# Mutating a nanobody against a putative acetyltransferase

The target is a putative acetyltransferase from Actinomycetes, possibly just one domain of it.

Target sequence: MTHRARGRGLTARAAATVAQWALTERGLERLELGHRVNNPASGAVARAAGFVKEGTERGKFLIDGQRFDVDTYGRLRTDPAPAFDSLPLRAGE

Starting nanobody, numbered sequentially along the chain: QVQLVESGGGLVQAGGSLRLSCAASGSIPNIIEEGWYRQAPGKQRELVAAIFPIHILNYADSVKGRFTLSRDNAKNTVYLQMNSLKPEDTAVYYCNVLTDGDYWGQGTQVTVSS

Predicted starting complex, target first:
Amino acid sequence: MTHRARGRGLTARAAATVAQWALTERGLERLELGHRVNNPASGAVARAAGFVKEGTERGKFLIDGQRFDVDTYGRLRTDPAPAFDSLPLRAGE
Amino acid sequence: QVQLVESGGGLVQAGGSLRLSCAASGSIPNIIEEGWYRQAPGKQRELVAAIFPIHILNYADSVKGRFTLSRDNAKNTVYLQMNSLKPEDTAVYYCNVLTDGDYWGQGTQVTVSS
């Protein structure tokens, strides 16, 4: 099982698919994404999914007595869609 | 069968804060969306805040900057921190989880007095 190669591509495609669905089918106008700095792959996924970095909130999360910075990203319905093939969200929809 | 248990509602003065909790009674695989809706008497139910996979978030314009949605994966619980509450935030708040099914809590009343 080659989960390492599959996981990276699928995660970026999943994020792009969710964002596109939320902005079109759900009709939302703005999405936000924040990730803790102890999850460094999330920034790359956010950018690949068409999100734009908007800032860093210092010490936003307290986890097990430790404060973590959070990078923040936004995506608007009017932003260009990234060039990813969509994945199904639910069967029969 | 998943059950959603809401808590944290109540009566609060304008400018106050409440924290709503929504705990799932079982494991919920393949969540597409989870969050909070609210419905005031005589109004349509409206989305307040939602979390999608990979920590993608949406907030209604009327609550942006005042409400914060978060998830504790270890406790399988979603929180809505509501700050700077206004009388117009008065409503029944419903927890919602969308997966291969659409699950709703029973609702918790939030009343903000002026």

All structures and changes in binding described here were computed, not measured.

Mutant 1. I54T and I56V, both in CDR2, together ranked far worse than the starting design. Binder I54 had rested on the target's helical A15, while I56 had packed against target V18, L31, L33 and F51. The mutant could not be placed on the target with confidence. Both mutations shrank nonpolar side chains, and threonine added a hydroxyl, which probably suited this greasy surface poorly. The starting design remained the reference.

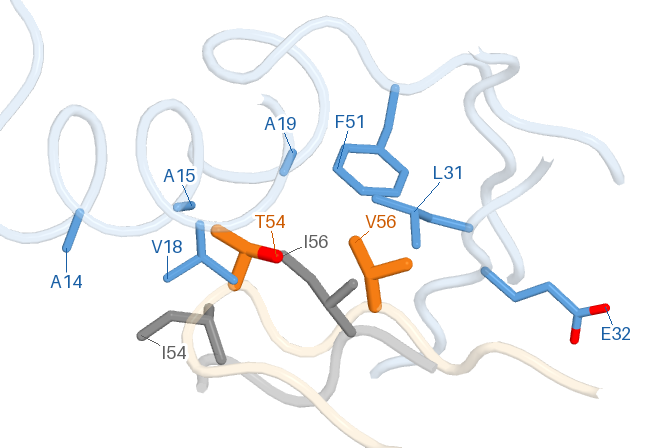
I54T and I56V laid onto the starting pose near target A15, V18, L31 and F51, with old side chains gray, new ones orange and target residues blue. Here and below, any dashes link polar atoms that lie close in one sampled model; some don't hold up in repeat predictions, and the text doesn't count them.

Mutant 2. I54F with L57T came out ahead in the prediction. Where isoleucine had reached only A15, the phenylalanine lay across target T11, A14, A15 and V18. Small helical side chains leave room for a flat ring, a plausible source of the gain, though neither mutation was tested alone. Binder T57 lost leucine's packing on target E32 but kept the backbone hydrogen bond to it. Elsewhere, binder E33 gained packing on target R26, and I56 slipped off target L33. This mutant became the reference.

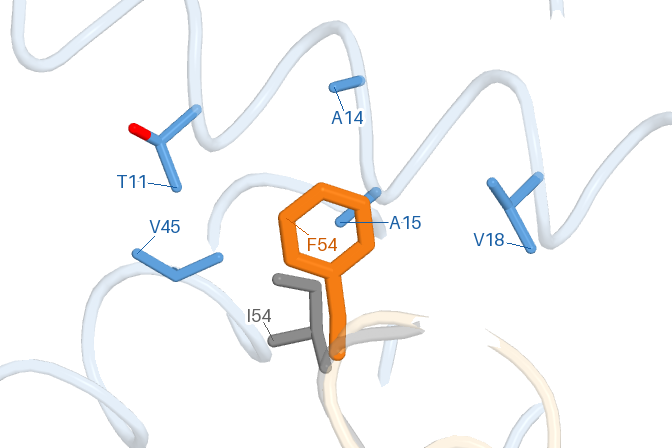
I54F beside target T11, A14, A15 and V18.

Mutant 3. With F52Q, F54I and D100Y, predicted affinity fell sharply. Binder F52, in CDR2, had sat among target V18, W21, A22 and L28, whereas D100, in CDR3, had no lasting contact. No reliable pose emerged. Since the starting design had managed with I54, a polar glutamine in the hydrophobic site of F52 was a likelier cause of the collapse. All three mutations were dropped.

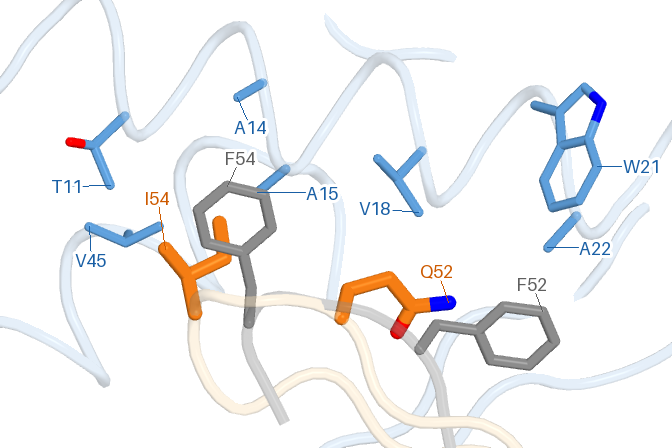
F52Q and F54I with target T11, A14, A15, V18, W21 and A22.

Mutant 4. The calculation strongly disfavored F54Y, I56N and Y59L together. In the reference, F54 covered the target helix, I56 packed on target L31 and F51, and Y59 only grazed target E32. The mutant's position was too uncertain to read new contacts from. Its new hydroxyl and amide both fell at nonpolar sites, where they may have had to shed water without finding hydrogen bond partners.

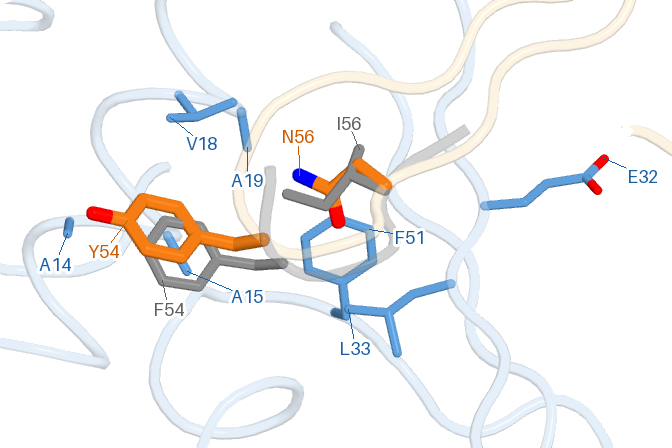
F54Y and I56N laid onto the reference pose near target A14, A15, V18 and F51.

Mutant 5. F52W plus F54I ranked worse. Tryptophan kept target V18, A22 and L28 and added L31, but lost W21. Isoleucine touched target A15 and L33 in place of the broader helical patch. Binder I56 picked up A15 and L33, but three other packing contacts vanished: binder I32 with W21, E33 with R26, and P53 with V18. The bulkier ring may have shifted the nanobody, although the loss of F54 could also explain the decline. The reference stood.

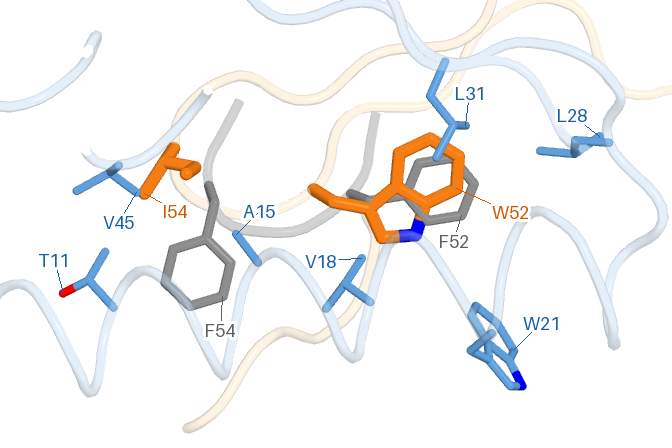
F52W and F54I among target T11, A15, V18, W21, L28 and L31.

Mutant 6. F52H combined with T57A came out far behind in the prediction. The reference's F52 packing and the backbone bond from T57 to target E32 gave way to a complex with no dependable arrangement. Histidine is aromatic, but smaller and more polar than phenylalanine, so it was probably a poor match for target V18, W21 and L28. Alanine can make the same backbone bond, but favors an extended strand less than threonine does.

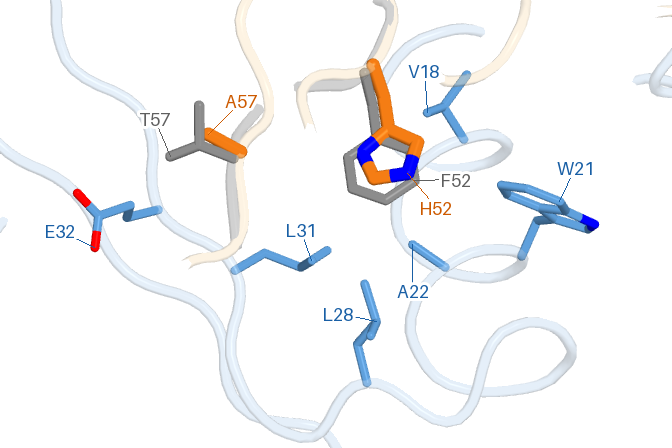
F52H and T57A near target V18, W21, A22, L28 and E32.

Mutant 7. Predicted affinity fell with I56V and Y59H. Valine still packed on target L31 and F51. Histidine turned a glancing contact with target E32 into a hydrogen bond, and binder T57 gained another to the same residue, so the contacts did not readily explain the loss. Perhaps valine filled its site less fully. The pose did survive I56V here, hinting that I54T had contributed to the collapse of mutant 1. Neither mutation was kept.

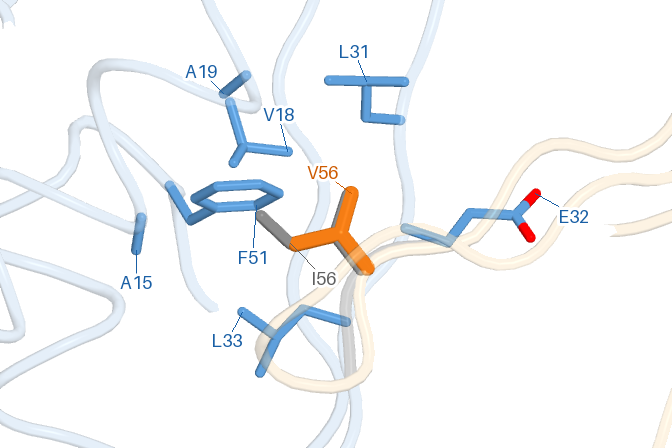
I56V beside target V18, L31, L33 and F51.

Mutant 8. F54N and L98I together ranked far worse. Binder L98, in CDR3, had leaned on target W21, and F54 on the helix from T11 to V18. The prediction settled on no convincing pose. Isoleucine preserved leucine's size and hydrophobicity, so suspicion fell mainly on asparagine, a short polar substitute for a broad ring.

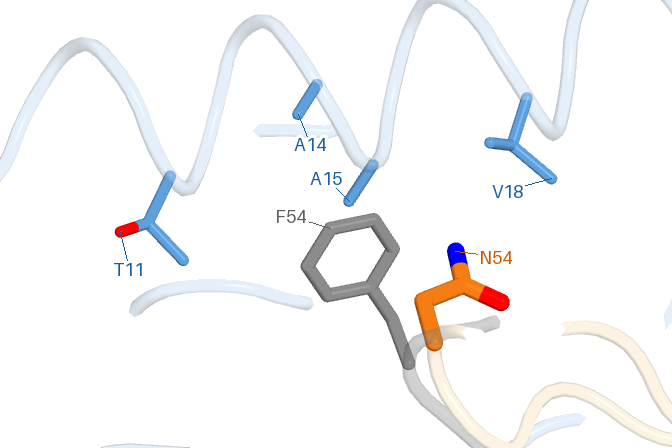
F54N laid onto the reference pose beside target T11, A14, A15 and V18.

Mutant 9. The combination of T57A, N58Q and T99S was heavily disfavored by the calculation. Binder T57 and N58 had hydrogen bonded to the backbone of a target strand, at E32 and R30 respectively, and N58 had also packed on target L28. T99 had no regular partner. The mutant found no trustworthy placement. Glutamine's extra carbon may have spoiled the short reach to R30, but T57A had now appeared in two mutants without a clear pose and could equally have been responsible.

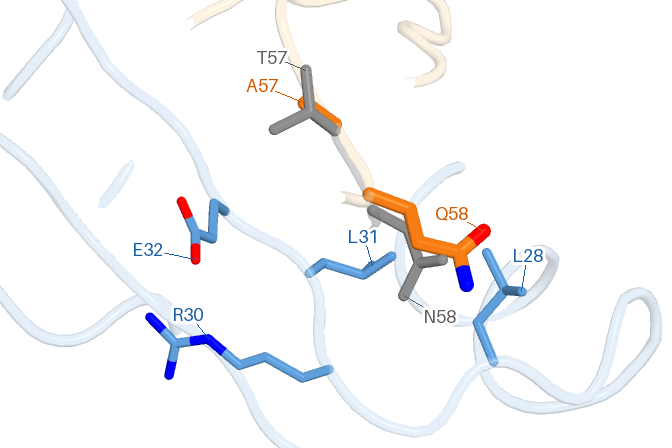
T57A and N58Q alongside target L28, R30, L31 and E32.

Mutant 10. F54R with L98Y sent predicted affinity steeply down. The two positions had packed on the target's T11 to V18 patch and on W21, respectively, and without them the docking became uncertain. Arginine brought a charge to a patch with no acidic partner, while tyrosine may have been too bulky beside W21.

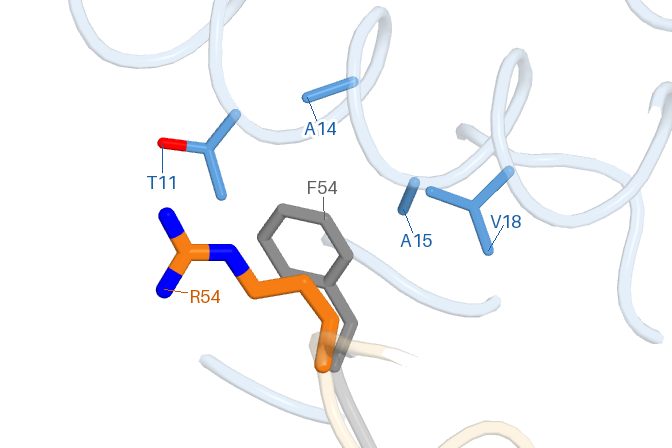
F54R laid onto the reference pose next to target T11, A14, A15 and V18.

Mutant 11. F54N, this time paired with T57N, finished far behind the reference in the prediction. Neither the helix packing of F54 nor the bond from T57 to target E32 could be traced, since the pose was unresolved. F54N had now given this result with two different partners, strengthening the inference that the helix needed a hydrophobic side chain over it.

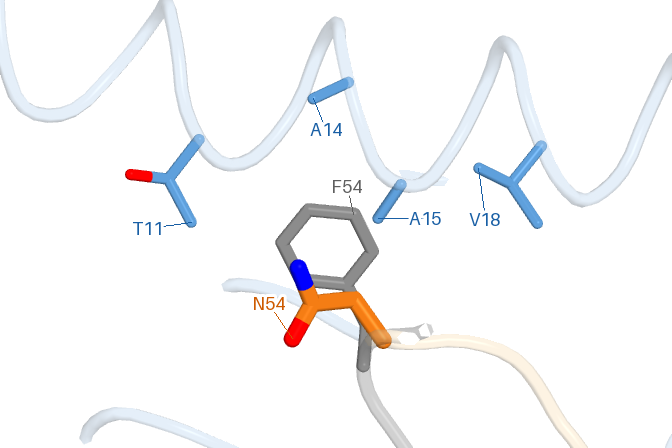
F54N laid onto the reference pose, facing target T11, A14, A15 and V18.

Mutant 12. E33M and F52T ranked much worse as a pair. Binder E33, in CDR1, had packed against target R26 and formed a salt bridge with it, which neutral methionine cannot do. Threonine offered little to fill the space F52 had occupied among target V18, W21, A22 and L28. Either loss might explain why no credible complex was modelled. Mutant 2 was still the reference.

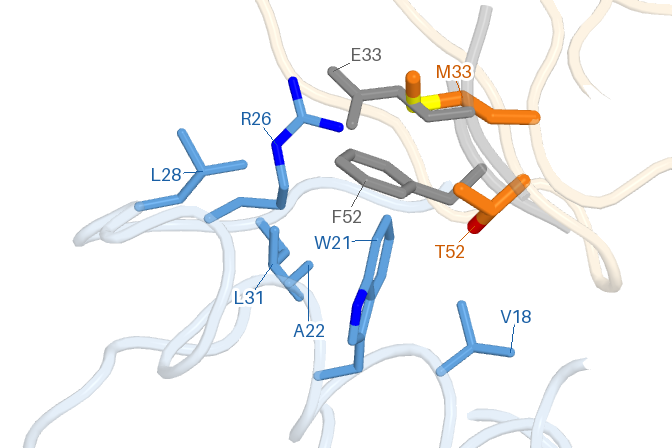
E33M and F52T near target V18, W21, A22, R26 and L28.

Mutant 13. Predicted affinity rose with I32L, H55G and L98V. In CDR1, L32 kept isoleucine's contact with target W21 and also reached L89 and R90 in a target loop. V98 stayed on W21, and G55, like the histidine before it, merely brushed the target strand. Binder E33 moved its packing from R26 to W21 while keeping its salt bridge, framework L47 met target L28, and T99 gained a backbone hydrogen bond to R90. F54 lost touch with V18. A closer fit around W21 and the loop may have driven the gain, but no single mutation could be credited. All three were carried forward.

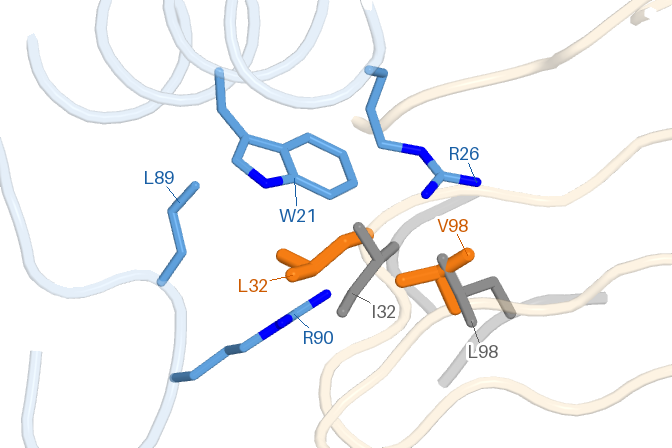
I32L and L98V with target W21, R26, L89 and R90.

Mutant 14. E33D, N58Y and Y59E were strongly disfavored by the calculation. Binder E33 had engaged target W21 and R26, N58 had contacted L28 and the R30 backbone, and Y59 had no persistent contact. The mutant lacked a well-defined pose. Aspartate kept the charge but may have been too short, tyrosine may have crowded the strand, and E59 may have been repelled by target E32.

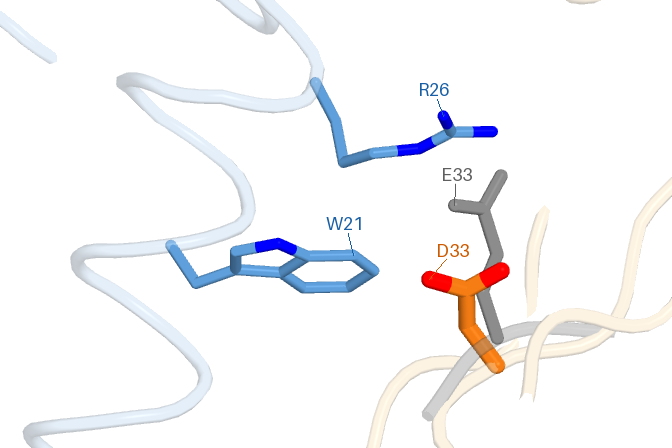
E33D laid onto the reference pose near target W21 and R26.

Mutant 15. N58S together with Y59W ranked better. Serine gave up asparagine's packing on target L28 but kept the hydrogen bond to the R30 backbone, and tryptophan only skimmed target E32. Farther away, target R26 changed partners, losing a hydrogen bond from framework Y37 and gaining one from CDR3's N96, plus a salt bridge with binder D102. The smaller serine may have let the nanobody settle differently, though the local contacts alone did not explain the gain. This became the new reference.

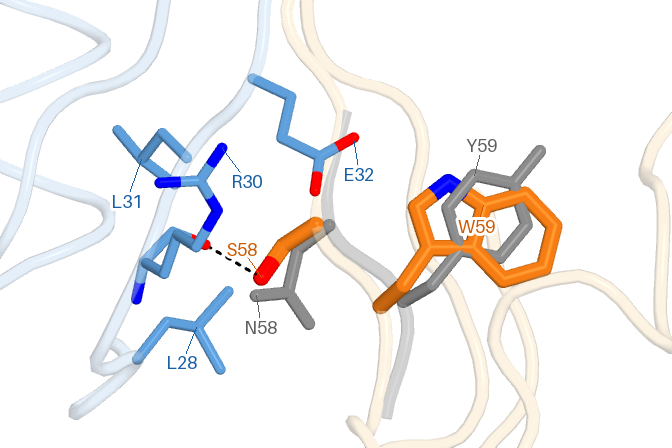
N58S and Y59W alongside target L28, R30, L31 and E32.

Mutant 16. F52Y with T57M came out behind in the prediction. Tyrosine held on to target W21, A22 and L28 but lost V18, while methionine preserved the backbone bond to target E32. The added hydroxyl may have nudged the ring out of its hydrophobic seat, although methionine could have shared in the cost. Both were discarded.

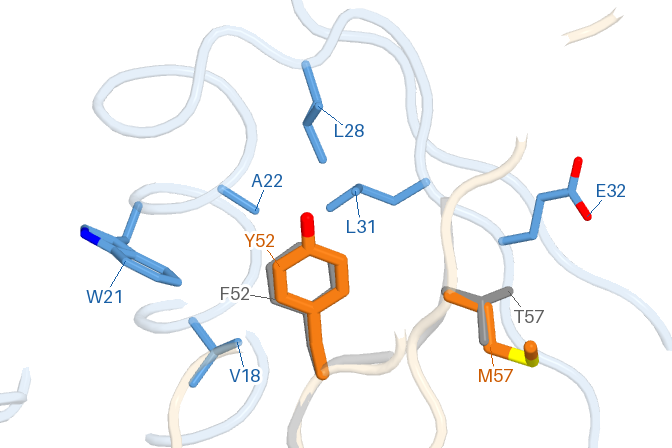
F52Y and T57M near target V18, W21, A22, L28 and E32.

The best design overall was mutant 15, carrying I32L, I54F, H55G, L57T, N58S, Y59W and L98V. It ranked far better than the start, with a moderately confident predicted interface.

Final sequence: QVQLVESGGGLVQAGGSLRLSCAASGSIPNILEEGWYRQAPGKQRELVAAIFPFGITSWADSVKGRFTLSRDNAKNTVYLQMNSLKPEDTAVYYCNVVTDGDYWGQGTQVTVSS

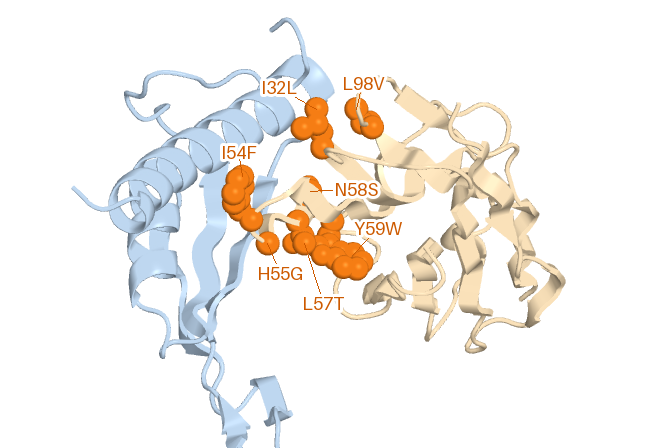
The final complex, with the target pale blue, the binder pale orange and side chains that differ from the start as orange spheres.

For this target, the predictions favored a hydrophobic core supplied by CDR2. Binder F52 sat among target V18, W21, A22 and L28, F54 covered T11, A14, A15 and V18, and I56 packed on L31, L33 and F51. Beside this core, T57 bonded backbone to backbone with target E32, and a small polar residue at 58, serine in the best design, reached the backbone of R30. The calculation also favored aliphatic side chains at binder 32 and 98 against target W21, and acidic ones at 33 and 102 paired with target R26.

The predictions argued against polar or charged residues at binder 52, 54 and 56, and even tryptophan or tyrosine at 52 appeared only in mutants that ranked worse. Valine at 56, alanine or asparagine at 57, longer side chains at 58 and replacements for E33 were likewise disfavored. Because every mutant combined mutations, these preferences remain inferences from computed results.